# A minibinder against a PRC-barrel domain protein, mutant by mutant

The starting design was a 76-residue helical minibinder that laid its first and third helices across the strands and neighbouring loops of a PRC-barrel domain-containing protein from Gammaproteobacteria.

Target sequence: MYTLTHDGDKVGTTKLERGDPTIHAVSGLFDNVGGAKALAGWIKSIGGEEDNGVVFIVLNDAFTLVDHAGNTIKFAEGNLIAVPGEDEAFLDITGLSAEDYHTYFAKHVSAMSDDS

Starting binder: SMTPEEKAAEAVKKMIGILKEFKKTPPEDLDLKKLQEDKKEVEEFLKHVPKSSPEYILMERLIDELNFEIEELKKQ

From helix 1, the binder's Ile16, Leu19 and Lys20 rested on target Val83, Phe90 and Glu88, respectively. From helix 3, Leu58 also met target Phe90, Arg61 formed a salt bridge with target Asp92, and Glu65 hydrogen-bonded to target Ser27.

Structures and outcomes were computed rather than measured, with each effect judged by comparing predicted interfaces. Every mutant was made from the current lead, meaning the best binder design up to that point.

## 1. Glycine in place of Asp64

Asp64, on helix 3, sat near another negative charge, target Asp20. With glycine there, predicted affinity was higher, and this mutant became the current lead. Gly64 only grazed target Asp20. Removing the side chain probably relieved an unfavorable encounter, though charge need not have been the whole reason.

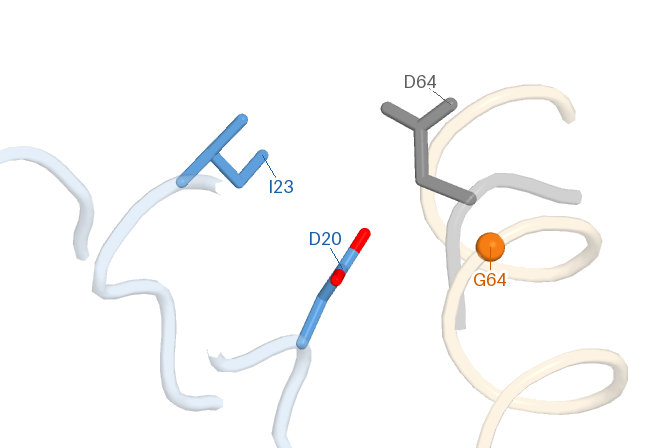
Glycine (orange) in place of Asp64 (gray), with target Asp20 and Ile23 in blue. Here and below, any dashes link polar atoms that lie close in one sampled model; the text goes by what most predictions agree on, which may be fewer bonds.

## 2. Glutamine in place of Glu72

Near the end of helix 3, Glu72 scarcely reached target Ser110. Glutamine left predicted affinity about the same and was not kept. It lay against target Met112 and hydrogen-bonded to that residue's backbone, but contacts at this edge of the site apparently added little.

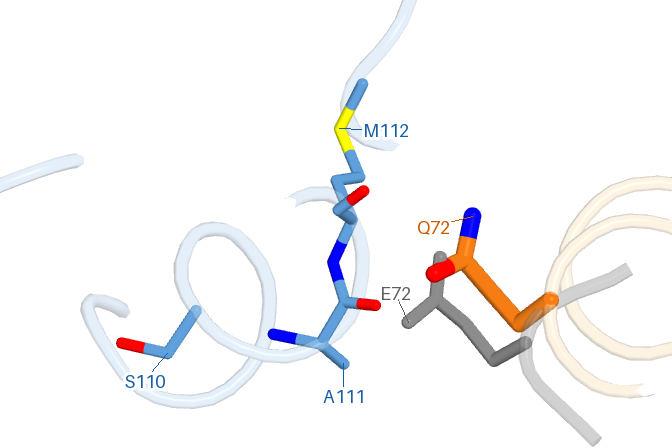
Glutamine in place of Glu72, with target Ser110, Ala111 and Met112.

## 3. Glutamine in place of Phe22

Phe22, on helix 1, lay against target Arg18 and also held it through a backbone hydrogen bond. By the model, the mutant was far less likely to bind, and it was dropped. It could not be placed reliably on the target, so its contacts were unknown. The aromatic ring may have supported both the arginine contact and the binder's local shape.

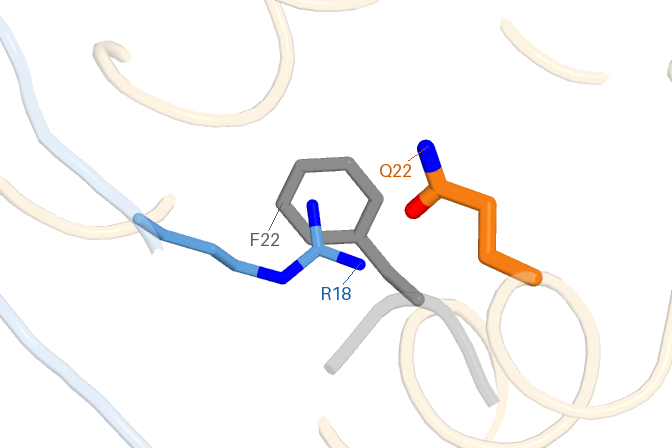
Glutamine in place of Phe22, with target Arg18.

## 4. Valine in place of Arg61

In the current lead, Arg61 reached from helix 3 to target Ile23, Thr94 and its salt-bridge partner Asp92. Predicted affinity hardly moved with valine, so arginine stayed. Val61 still touched target Asp92, while binder residues 54, 57 and 58 gained contacts with target Val54, Phe56 and Phe90. That nonpolar packing may have offset the lost charge pair.

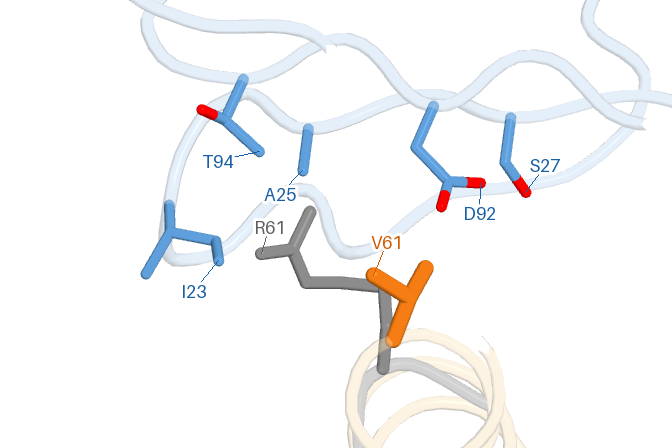
Valine in place of Arg61, with target Ile23, Asp92 and Thr94.

## 5. Asparagine in place of Glu65

Glu65, on helix 3, touched target Gly19 and hydrogen-bonded to target Ser27. The substitution lowered predicted affinity and was set aside. Asn65 rested on target Arg18 instead, and helix 1 lost contacts with target Asn52 and Val83. The shorter side chain probably could not reach the serine.

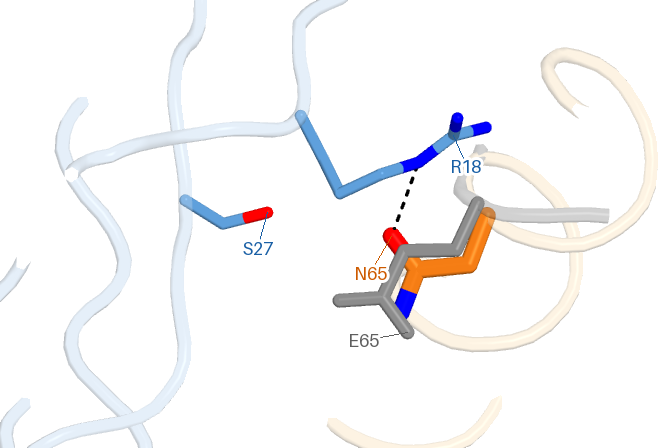
Asparagine in place of Glu65, with target Arg18 and Ser27 and the previous binder overlaid on the new pose.

## 6. Valine in place of Leu58

Leu58, on helix 3, sat against target Ile81 in the current lead. The model found the valine mutant about as likely to bind, and leucine was retained. Val58 touched target Phe56 and Ile81, although binder Arg61 lost its salt bridge. Either aliphatic side chain seemed adequate for this hydrophobic patch.

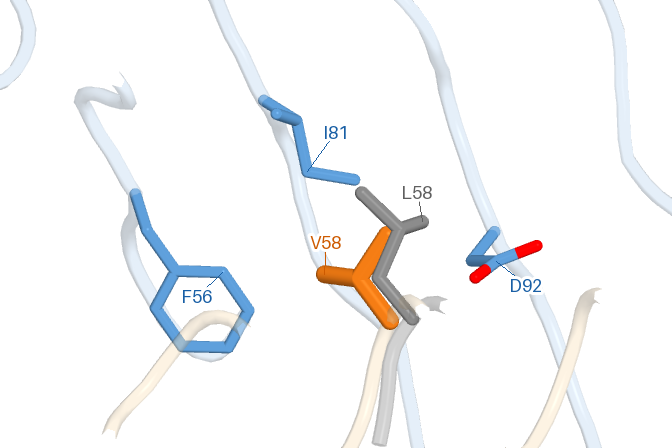
Valine in place of Leu58, with target Phe56, Ile81 and Asp92.

## 7. Asparagine in place of Glu55

Early in helix 3, Glu55 pressed against target Val54 and Asp51, putting two acids together. Predicted affinity was far higher with asparagine, which gave a new current lead. Asn55 hydrogen-bonded to both the side chain and backbone of target Asp51 and touched target Val54 and Phe56. Binder Ser53 gained a hydrogen bond to the same aspartate. An amide can donate hydrogen bonds to a carboxylate, so the substitution likely turned repulsion into attraction.

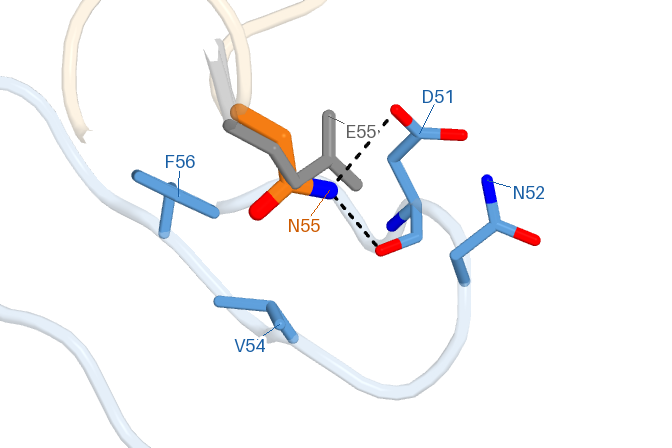
Asparagine in place of Glu55, with target Asp51, Asn52, Val54 and Phe56.

## 8. Asparagine in place of Gly64

Gly64 made only glancing contact with target Asp20. This mutant was less likely to bind, by the model, so glycine remained. Asn64 engaged the aspartate no further, and other helix 3 residues lost contacts with target Phe56 and Ile23. Since asparagine is neutral, side-chain bulk may have mattered here, beyond any charge effect.

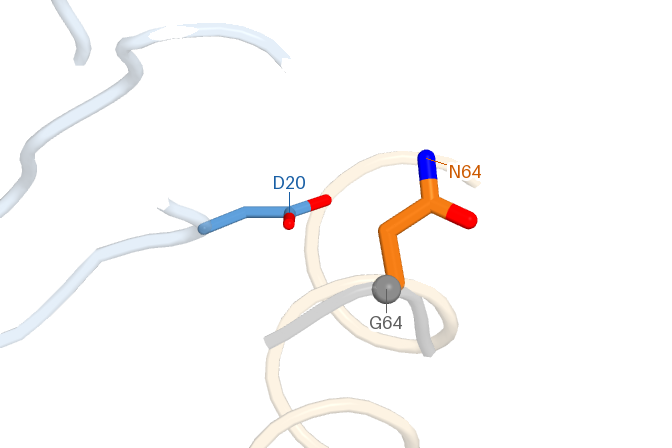
Asparagine in place of Gly64, with target Asp20.

## 9. Valine in place of Lys24

At the end of helix 1, Lys24 formed a salt bridge with target Glu88. Predicted affinity fell with valine, and the current lead stood. Val24 merely brushed target Leu29, apparently too little to repay the loss of the charge pair.

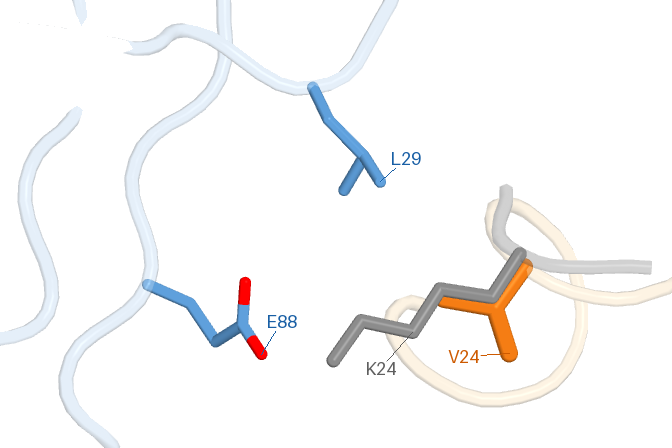
Valine in place of Lys24, with target Leu29 and Glu88.

## 10. Glutamate in place of Ser53

Ser53, in the loop before helix 3, hydrogen-bonded to target Asp51. The model rated the glutamate mutant less likely to bind, and it was discarded. Glu53 lay against that aspartate without the hydrogen bond, probably bringing back the kind of repulsion seen with binder Glu55.

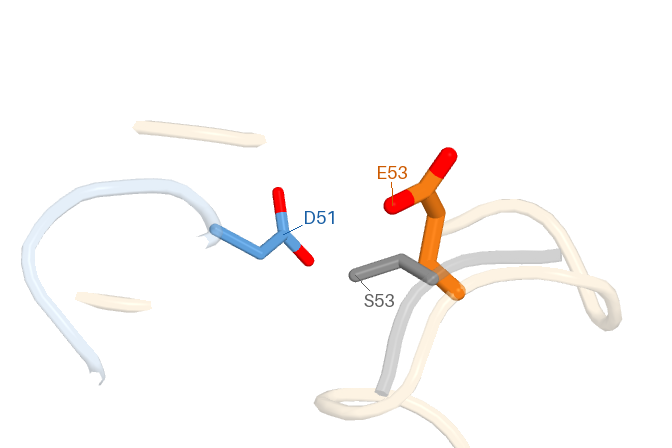
Glutamate in place of Ser53, with target Asp51.

## 11. Phenylalanine in place of Pro54

Pro54 began helix 3 and touched target Glu49 and Phe56. Phenylalanine raised predicted affinity and was carried forward. Its ring spread over target Val54, Phe56, Asn79 and Ile81, and binder Lys20 gained a hydrogen bond to the backbone of target Glu86. Fuller coverage of this mostly nonpolar patch plausibly outweighed the losses, which included binder Ser53's hydrogen bond.

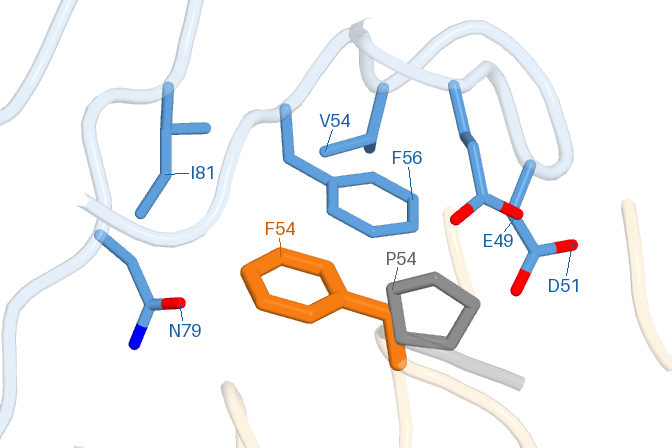
Phenylalanine in place of Pro54, with target Glu49, Val54, Phe56, Asn79 and Ile81.

## 12. Lysine in place of Ile57

Ile57, on helix 3, had no consistent target partner in the current lead. Lysine made the design more likely to bind, by the model, and was adopted. Lys57 formed a salt bridge with target Glu77, suggesting that a long, positive side chain put an idle position to use. Binder Glu65 also picked up a contact with target Arg18.

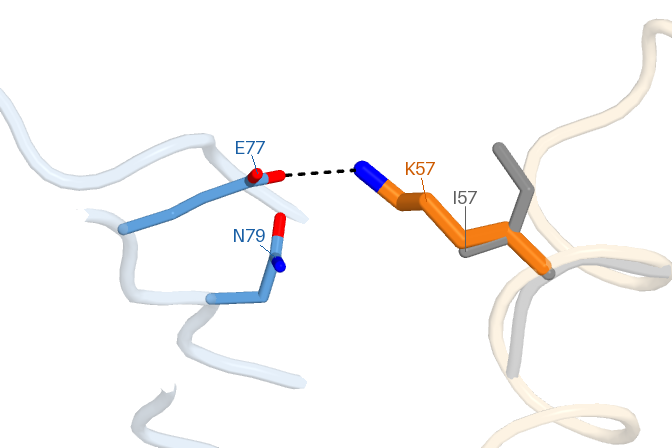
Lysine in place of Ile57, with target Glu77 and Asn79.

## 13. Phenylalanine in place of Leu30

From the loop after helix 1, Leu30 just skimmed target Arg18. Predicted affinity was essentially unchanged, and the substitution was not taken up. Phe30 settled against the arginine, and binder Lys23 gained a backbone hydrogen bond to it. The contacts did not explain the lack of benefit.

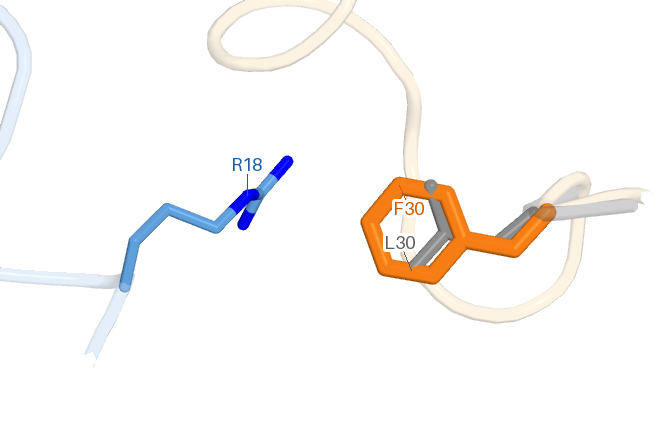
Phenylalanine in place of Leu30, with target Arg18.

## 14. Methionine in place of Glu72

Glu72 still had only a marginal contact with target Ser110. The mutant roughly matched the current lead in predicted affinity and did not replace it. Met72 touched target Ala111, and binder Phe68 reached target Met112. As with glutamine, extra contact in this region seemed to count for little.

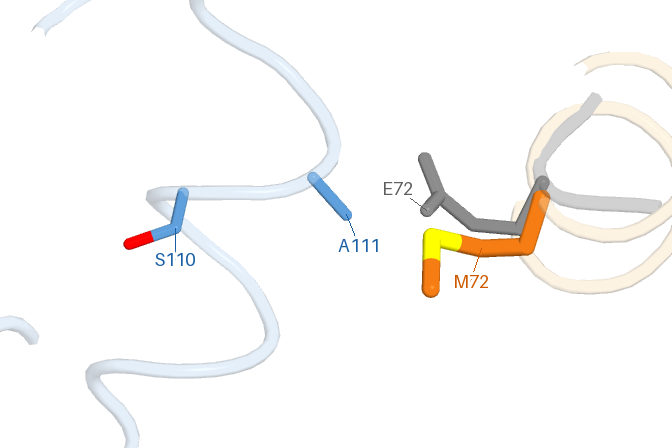
Methionine in place of Glu72, with target Ser110 and Ala111.

## 15. Leucine in place of Lys23 and glutamate in place of Pro27

Lys23, on helix 1, hydrogen-bonded to target Ser27 and lay across target Gly28, Leu29 and Phe90. Pro27, in the following loop, hardly met target Arg18. Together the substitutions gave higher predicted affinity, and both entered the current lead.

Leu23 gave up the hydrogen bond but kept the packing and extended it to target Arg18, with which Glu27 formed a salt bridge. Leucine plausibly suited the nonpolar surface and glutamate the positive charge, but neither was tried alone, so the credit could not be divided.

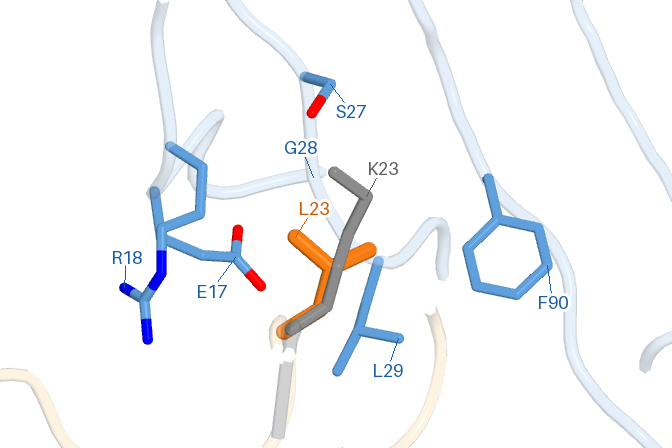
Leucine in place of Lys23, with target Arg18, Ser27, Gly28, Leu29 and Phe90.

## 16. Methionine in place of Leu23

Leu23 nestled among target Arg18, Gly28, Leu29 and Phe90. By the model, binding was about equally likely with methionine, so leucine stayed. Met23 had the same neighbours except that target Ser27 replaced Gly28. The site appeared to accept either similarly sized hydrophobic side chain.

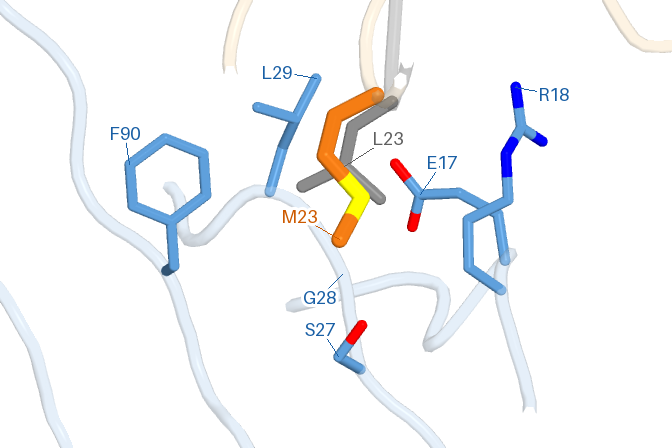
Methionine in place of Leu23, with target Arg18, Ser27, Gly28, Leu29 and Phe90.

## 17. Threonine in place of Gly64

Gly64 remained at the fringe of target Asp20. Threonine brought predicted affinity down and was rejected. It too only grazed the aspartate, while binder Arg61 lost packing against target Asp92 and Thr94, and binder Lys20 lost its hydrogen bond to target Glu86. Local contacts did not explain why glycine beat all three alternatives, but a side chain here may have altered how helix 3 sat.

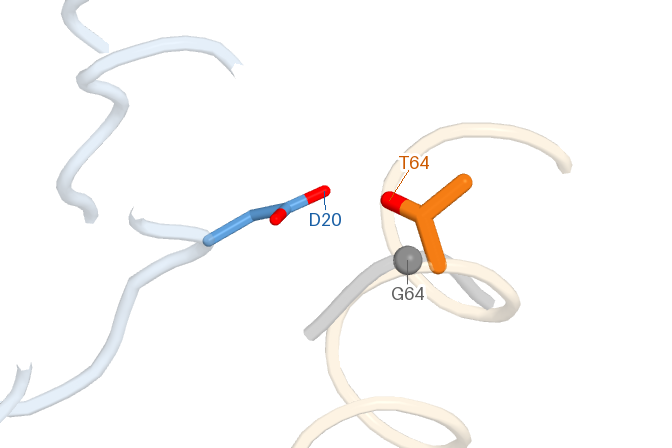
Threonine in place of Gly64, with target Asp20.

## 18. Isoleucine in place of Phe22 and leucine in place of Phe54

On helix 1, Phe22 held target Arg18, and on helix 3, Phe54 covered target Val54, Phe56, Asn79 and Ile81. The double mutant had far lower predicted affinity and was not kept.

Ile22 preserved both the packing and the backbone hydrogen bond to the arginine, while Leu54 touched only target Glu49 and Phe56. The binder shifted on the target, and its Ile16 lost contact with target Val54 and Val83. One or both rings probably helped to seat it, but their effects could not be separated.

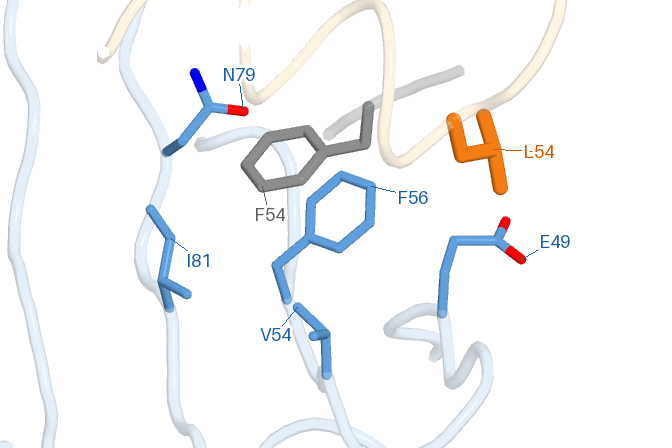
Leucine in place of Phe54, with target Glu49, Val54, Phe56, Asn79 and Ile81.

## The final design

Mutant 15 was the best overall, with far higher predicted affinity than the start. It carried the substituted residues Leu23, Glu27, Phe54, Asn55, Lys57 and Gly64, and its interface was modelled with confidence.

Final binder: SMTPEEKAAEAVKKMIGILKEFLKTPEEDLDLKKLQEDKKEVEEFLKHVPKSSFNYKLMERLIGELNFEIEELKKQ

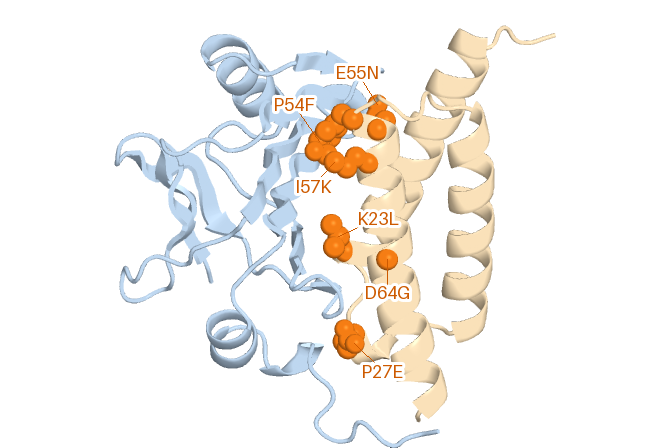
The whole final complex, with the target pale blue, the binder pale orange and the side chains that differ from the start as orange spheres.

## What this target wants from a binder

The predictions favored two hydrophobic anchors. On helix 1, Phe22 lay against target Arg18, with leucine or methionine at 23 over target Leu29 and Phe90, alongside the untested Ile16 and Leu19. On helix 3, Phe54 covered the patch around target Phe56 and Ile81, with leucine or valine at 58.

Around these anchors, the favored polar residues complemented their partners: Asn55 for target Asp51, Lys24 for target Glu88, Lys57 for target Glu77, and the long Glu65 for target Ser27. Binder Glu27 paired with target Arg18, though it was never assessed alone. Position 64 did best as glycine, while positions 30, 61 and 72 tolerated the alternatives tried.

The predictions argued against acids beside target Asp51, against aspartate, asparagine or threonine at 64, and against giving up the Lys24 salt bridge or the reach of Glu65. The heaviest predicted penalties came from making position 22 polar or replacing both anchoring phenylalanines at once.